A methionine on a loop, flanked by a tryptophan and a glycine and followed closely by two prolines, marks the site we are looking at. It belongs to an ester cyclase from an Anaerolineales bacterium, and our binder is a helical miniprotein of 65 residues. Every structure and every effect on binding here is computed rather than measured.

The target sequence: MDNDTIKARARSFIAALNAGDKETIEEMLAPDYVQHSEGVPESRDAFMVYVFSLIRAFPDGKFIIDDMIAEGDKVMLRWTYSGTNTGSWMGAPPTGRKVSFSGMDLWRYNEAGRLAEIWFVTDRLVLMQQLGAMRQWGPKMPQAKAA

The starting binder: SDEEFFFDMEKDTSREYMAKAKAAGDKEYQELVKESIRDDYLLVKDVLGDDSDDDELLDFLASFD

Modelled complex:
Amino acid sequence: MDNDTIKARARSFIAALNAGDKETIEEMLAPDYVQHSEGVPESRDAFMVYVFSLIRAFPDGKFIIDDMIAEGDKVMLRWTYSGTNTGSWMGAPPTGRKVSFSGMDLWRYNEAGRLAEIWFVTDRLVLMQQLGAMRQWGPKMPQAKAA
Amino acid sequence: SDEEFFFDMEKDTSREYMAKAKAAGDKEYQELVKESIRDDYLLVKDVLGDDSDDDELLDFLASFD
């Protein structure tokens, strides 16, 4: 797969995530998909739960691709995710806060052109700080701040 | 299973939020915590296509009564 084709597939996958298009996301994932990030389950099911948990927590959320570099069967993405926490997330009630946090992903495509393996890191500390997680043990949830 | 992993992890967070809400006497926030528990549980089942009963959810919610 040439660099322009793999980049176009990566943009299409990000668009499917941003649309919450479960059927399209499932079609773009390989049956043997695996993911790698510290403390995150490796399975395809875990990816789907995490993505839809994110969409529920941030219904206005969007991934923006900041940079993309492709070589061979791999594409590297630097991205920013922004949204407003108006839904519950990972056992916590919504905070009403706006977030903007970043991450980096390395994606490997198989010969069928499906996403088969990813390695990723997310700036979870920034996300947790923006959500005010330390302040959540107080008597009332803080009001959302404009970004 | 991944379903069990997510629900078990979310239980720990929910217990912490509920304990804080109860210590503060914030009944409105206690109900928000229960709503988030339901939302998270049902989301996982919906995403994974699991149509089993909700006994585990109901048992966990009842643990706060």

That methionine is the target's M90. The binder's first helix runs from the target's P41, past A46 and V49, to the loop carrying M90 and P93. Its second helix meets the same loop and a target helix bearing V49, F52, S53 and R56. All changes are made in the binder, each time on the running best, which at first is the starting design.

We begin with D2F+F6V, which is predicted to bind worse. F2 trades a hydrogen bond to the target's S43 for packing against D45, A46 and V49. The small V6, however, loses the hold that phenylalanine had on the target's A46 and V49, and the new ring may be a poor substitute.

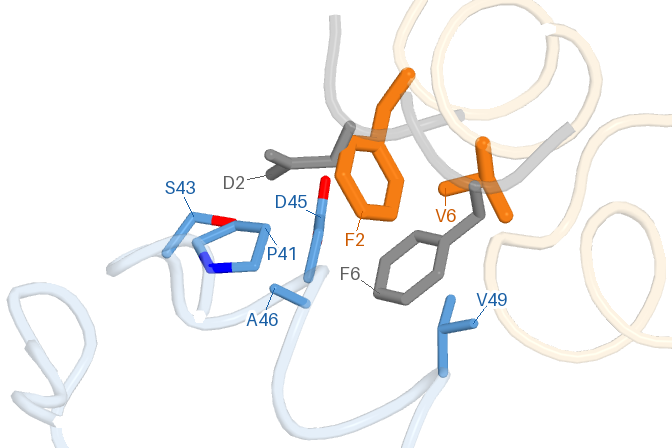
D2F+F6V near the target's S43, D45, A46 and V49, with old side chains in gray, new ones in orange and target residues in blue. Throughout, dashed lines are the polar contacts of just the one model drawn; some don't hold up in repeat predictions, and the text doesn't count them.

D26E+L32K is expected to reduce affinity sharply. The model cannot place this mutant reliably. The binder's D26 had no lasting contact and L32 only grazed the target's P93, so the old contacts do little to explain such a loss.

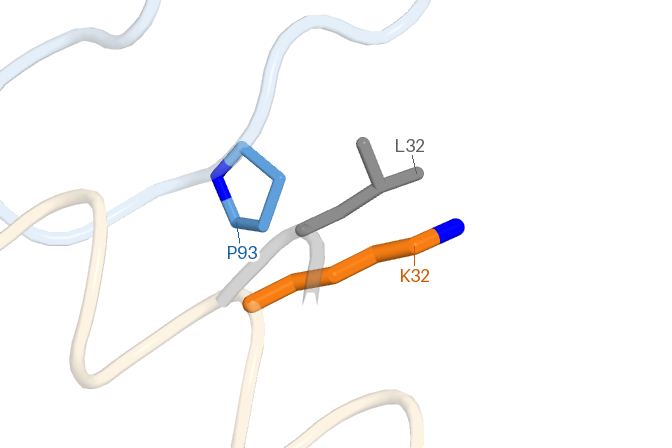
L32K beside the target's P93.

S36G+L43Y is also predicted to bind far worse, again without a dependable pose. S36 lay against the target's P93, and L43 against F52, S53 and R56. Glycine may weaken the binder's helix, or tyrosine may be hard to accommodate.

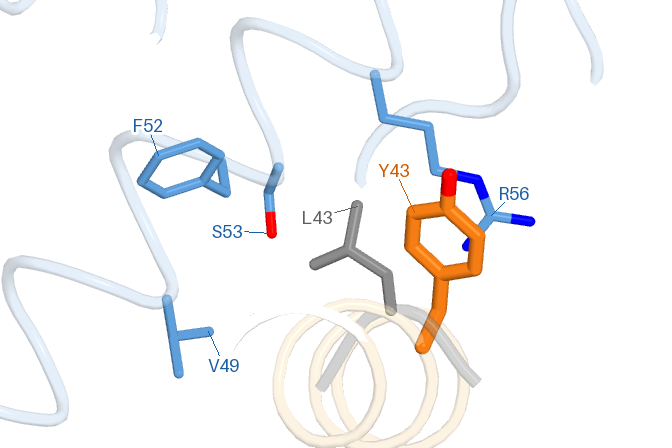
L43Y with the target's V49, F52, S53 and R56.

For Y29E+V33A, the prediction is impaired binding. Both original side chains rested on the target's P93; now glutamate has no stable contact and alanine hardly reaches. The binder's S36 gains a hydrogen bond to the target's S88, but that apparently cannot make up for the lost nonpolar cover on the proline.

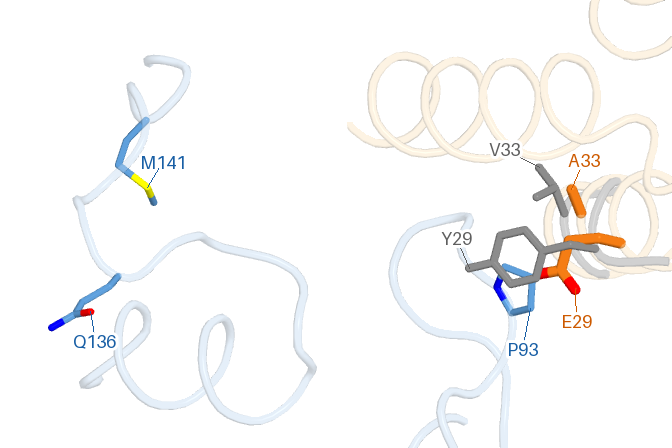
Y29E+V33A with the target's P93, Q136 and M141.

T13I+D39N is predicted to improve binding greatly. Threonine touched the target's G91 and A92, whereas isoleucine reaches M90 and A92. N39 keeps the backbone hydrogen bond that aspartate made to the target's R56. Elsewhere, the binder's M9 settles on M90 and its D40 bonds to that residue's backbone, while its S14 lets go of G91. Closer nonpolar packing around the methionine is a plausible cause, though neither change is tested alone. This mutant becomes the running best.

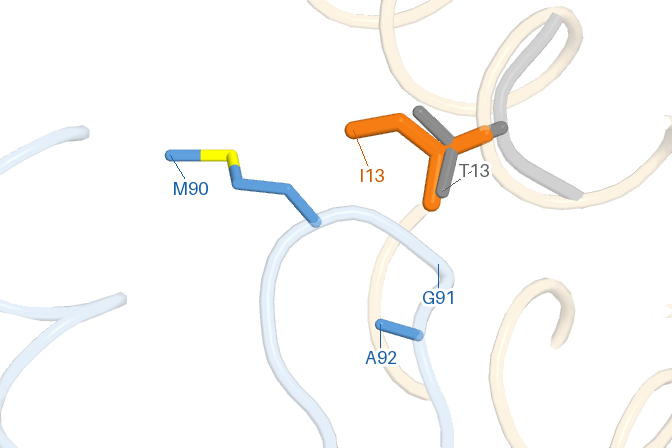
T13I against the target's M90, G91 and A92.

L43H+D46Y is predicted to be harmless, with no real gain. Histidine stays against the target's F52 and R56 and adds a hydrogen bond to the F52 backbone, while the binder's N39 loses its bond to R56. Y46 finds no lasting partner. The exchanges seem to balance, and we keep neither change.

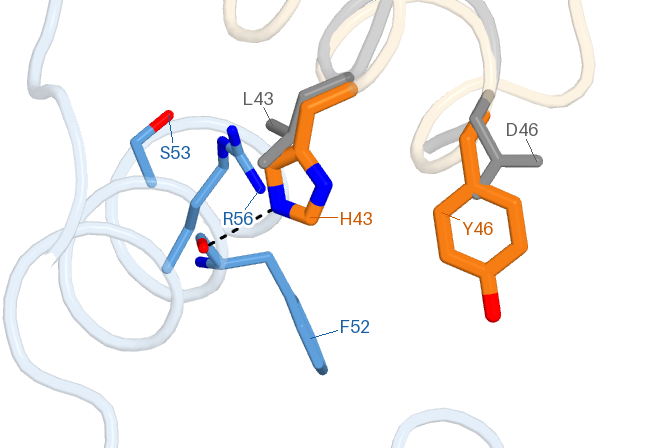
L43H+D46Y near the target's F52, S53 and R56.

With I13N+L43N, the design is expected to bind far worse, and no trustworthy pose emerges. Polar amides replace both the isoleucine on the target's M90 and A92 and the leucine on F52, S53 and R56. This pair alone cannot tell us which loss matters.

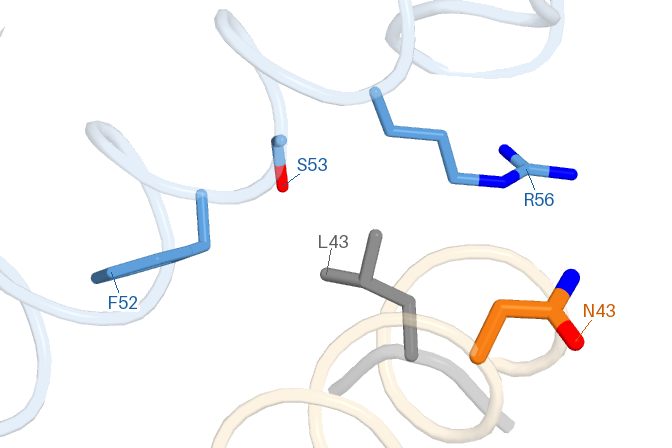
L43N facing the target's F52, S53 and R56.

F5Y+Y29E is predicted to be very harmful. Y5 still lies on the target's P41 and even adds a hydrogen bond to the backbone of G39. But E29 scarcely touches the target's P93, and the binder's S36 slips off it too. Both mutants containing Y29E fare badly, which suggests that the proline favors an aromatic neighbor over a charge.

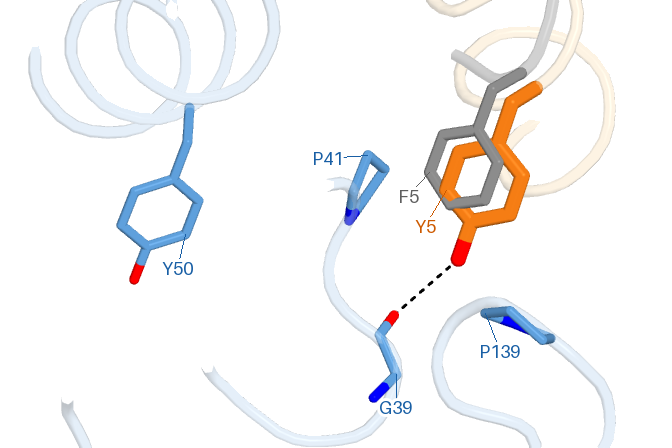
F5Y with the target's G39, P41, Y50 and P139.

D2S+E10R is expected to reduce affinity. Serine gives up the hydrogen bond to the target's S43. Arginine stays on M90 and reaches the target's S53 with a new hydrogen bond, yet the binder's M9 leaves M90 and its D40 leaves S88. The added bond may come at the expense of the fit around the loop.

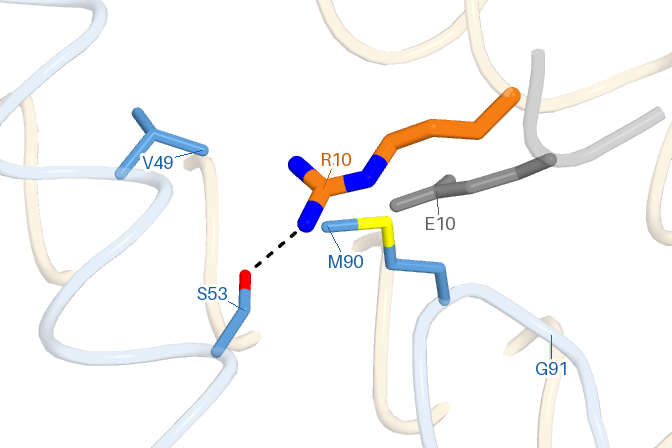
E10R among the target's V49, S53, M90 and G91.

L43N+D53S is predicted to bind better. Asparagine touches only the target's R56, where leucine also covered F52 and S53. The binder's N39 now packs against R56 instead of bonding to it, and the backbone of its S36 forms a hydrogen bond with the target's S88. Binder position 53 makes no lasting contact before or after, though losing its charge could act indirectly. We cannot divide the credit, but since L43N is tolerated here, I13N looks the likelier culprit in the earlier pairing. This is the new running best.

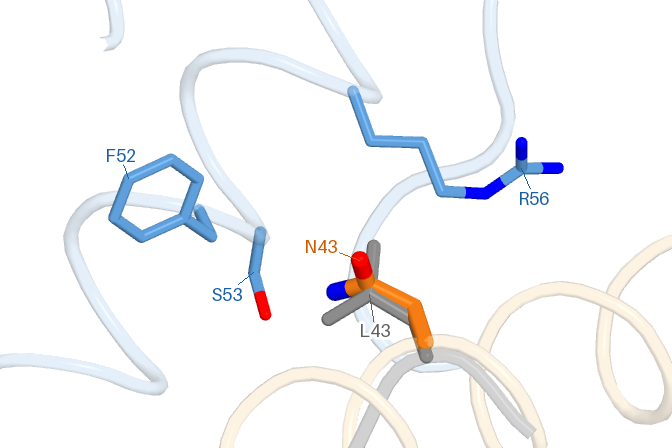
L43N alongside the target's F52, S53 and R56.

D2E+F5S is predicted to impair binding severely. Glutamate behaves like aspartate, bonding to the target's S43 while sitting near the like-charged D45. Serine, though, loses the packing on the target's P41, so the missing ring is the more probable cause.

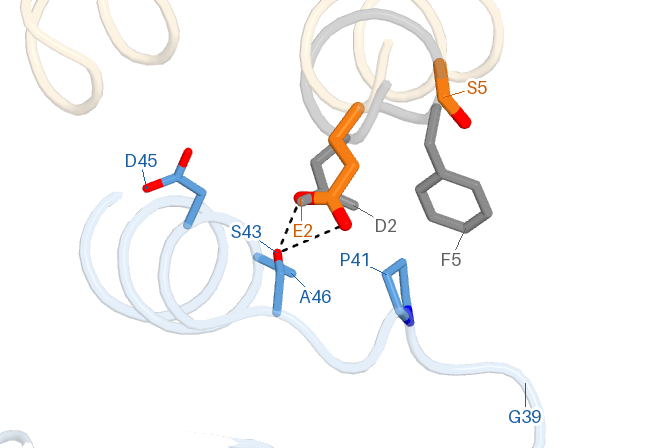
D2E+F5S near the target's G39, P41, S43, D45 and A46.

E10M+D40S leaves predicted affinity about where it was. Methionine leans on the target's M90, as glutamate did. Serine gives up the salt bridge that D40 makes with the target's R56 in the running best, but keeps the hydrogen bonds to S88 and to the backbone of M90 and G91. Those bonds may matter more than the charge. The running best stands.

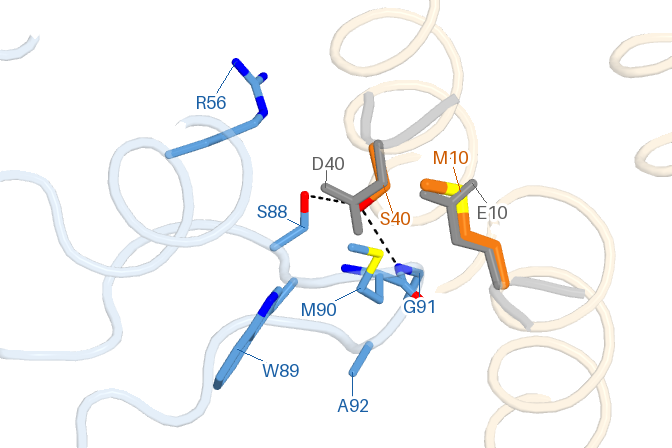
E10M+D40S with the target's R56 and its loop from S88 to A92.

E10R+E16D is predicted to be harmful. Binder position 16 has no stable contact in either form. Arginine again bonds to the target's S53, and again the loop contacts thin out: the binder's I13 loses G91 and its D40 stops packing on S88. The repetition points toward arginine as the problem.

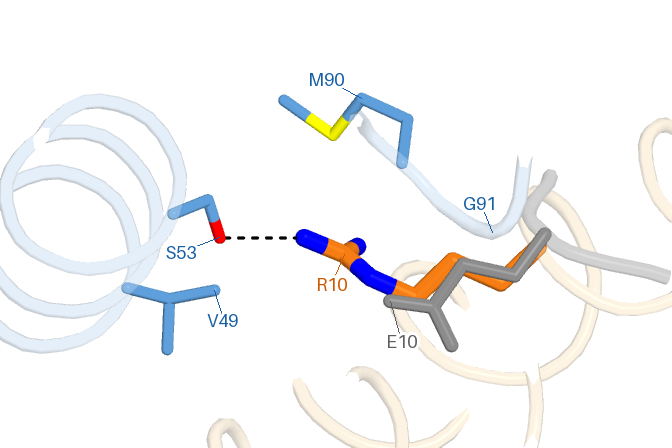
E10R beside the target's V49, S53, M90 and G91.

E10M+V47F is expected to make little difference to affinity. M10 again rests on the target's M90. F47 covers the target's M48, V49 and F52 as valine did, and packs against K22 in place of a backbone hydrogen bond. Meanwhile the binder's I13 draws away from M90 and G91. The ring seems to fit without net benefit, and the pair is not carried forward.

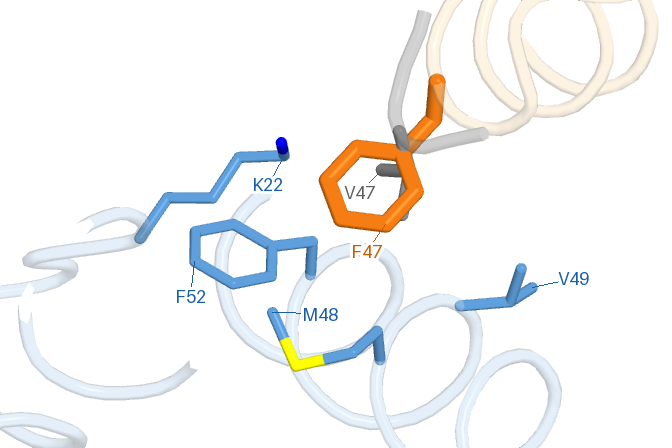
V47F with the target's K22, M48, V49 and F52.

F6Y+I13L is predicted to bind much worse. Tyrosine keeps phenylalanine's contacts with the target's A46, V49 and M90, adding a hydrogen bond to the A46 backbone. Leucine holds only A92, losing M90 and G91. Isoleucine's shape may therefore matter as well as its greasiness, although the new hydroxyl could also be costly.

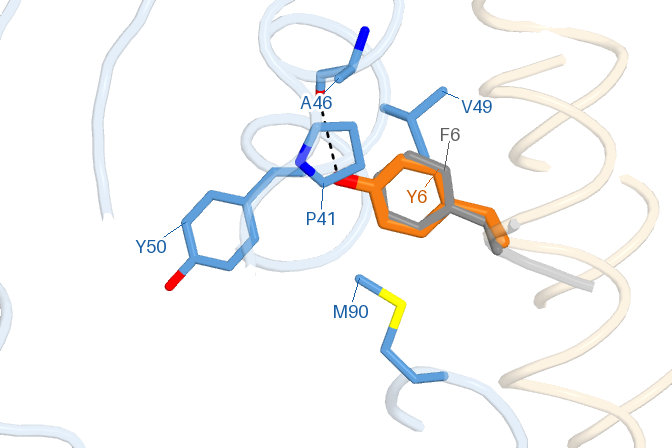
F6Y among the target's P41, A46, V49, Y50 and M90.

For F6W+N43K, we see a large predicted drop in affinity. Tryptophan extends its reach to the target's Y50, and lysine bonds to the target's S53, while the binder's I13 loses G91. The larger ring may disturb the fit, and lysine brings a positive charge next to the target's R56, which could outweigh the new contacts.

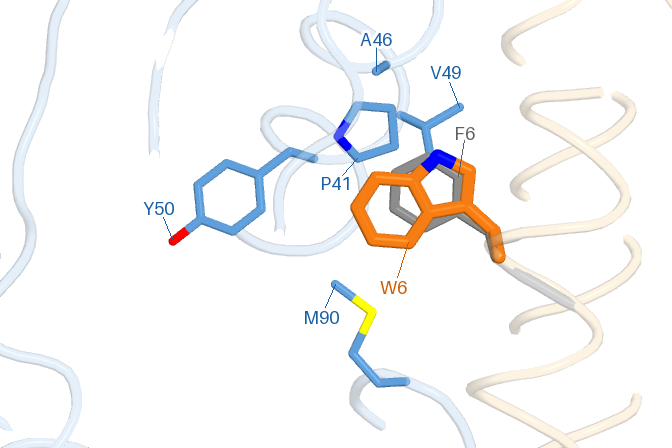
F6W near the target's P41, A46, V49, Y50 and M90.

F5M+S36H is expected to impair binding strongly. Methionine still touches the target's P41, though without a flat ring. Histidine spreads over the target's S88, P93 and P94, but the backbone hydrogen bond to S88 disappears, and the binder's N39 comes off R56. A bulky residue may sit awkwardly this close to the loop.

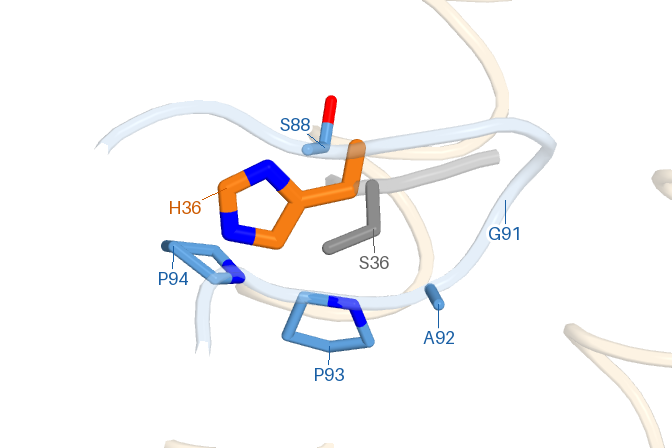
S36H against the target's S88, G91, A92, P93 and P94.

F5L+F6W is predicted to bind worse. Leucine fails to stay on the target's P41, and tryptophan gains Y50 but loses A46. Every mutant that replaces either phenylalanine has fared worse, though each carried a second change.

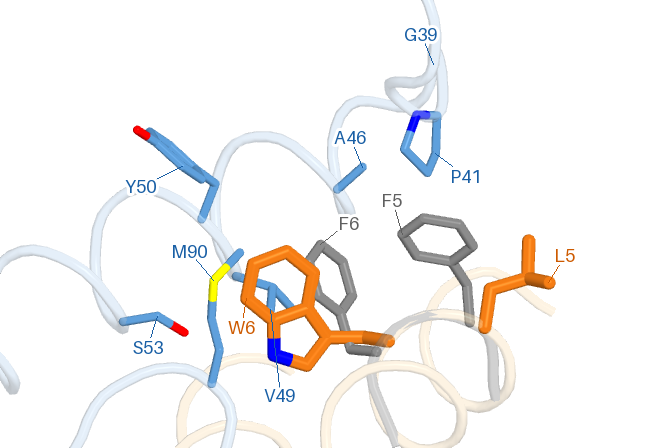
F5L+F6W with the target's P41, A46, V49, Y50 and M90.

N43M+V44W is expected to reduce affinity. Methionine regains the contacts with the target's F52 and S53 that leucine once had, while tryptophan touches only V49, just as valine did. The binder's F6 loses M90 and its I13 loses G91, so the extra bulk perhaps nudges the first helix off the loop.

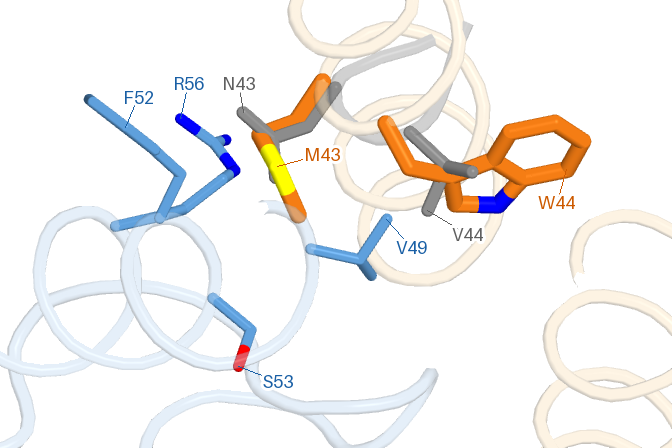
N43M+V44W facing the target's V49, F52, S53 and R56.

The best design overall is thus the one carrying T13I+D39N+L43N+D53S. Its modelled interface is confident, and it is predicted to bind far better than the starting binder.

Its sequence: SDEEFFFDMEKDISREYMAKAKAAGDKEYQELVKESIRNDYLNVKDVLGDDSSDDELLDFLASFD

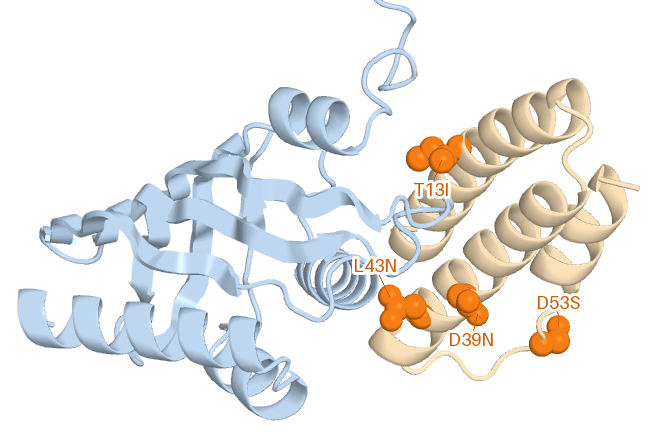
The whole final complex, with the target in pale blue, the binder in pale orange and the side chains that differ from the start as orange spheres.

So what does this target want? The predictions favor a close, largely nonpolar fit around its M90 loop, supplied by the binder's isoleucine at 13 together with F6, M9 and either glutamate or methionine at 10. They favor phenylalanine at 5 for the target's P41, and at 6 for A46 and V49. The target's P93 is best covered by the binder's Y17, Y29 and L32, with a small serine at 36.

Along the binder's second helix, the predictions favor a short polar residue at 40, aspartate or serine, bonding to the target's S88 and the loop backbone. Asparagines at 39 and 43 sit against the target's R56, although 43 tolerates leucine or histidine too. The binder's V44, V47 and L48 supply nonpolar packing around the target's V49.

Since the changes came in pairs, the warnings are inferences. The predictions argue against asparagine or leucine at binder position 13, charges at 29 or 32, arginine at 10, lysine at 43, extra bulk at 36 or 44, and replacing either phenylalanine at 5 or 6. Above all, they give little reason to add a hydrogen bond or a larger side chain if it loosens the fit around the target's loop.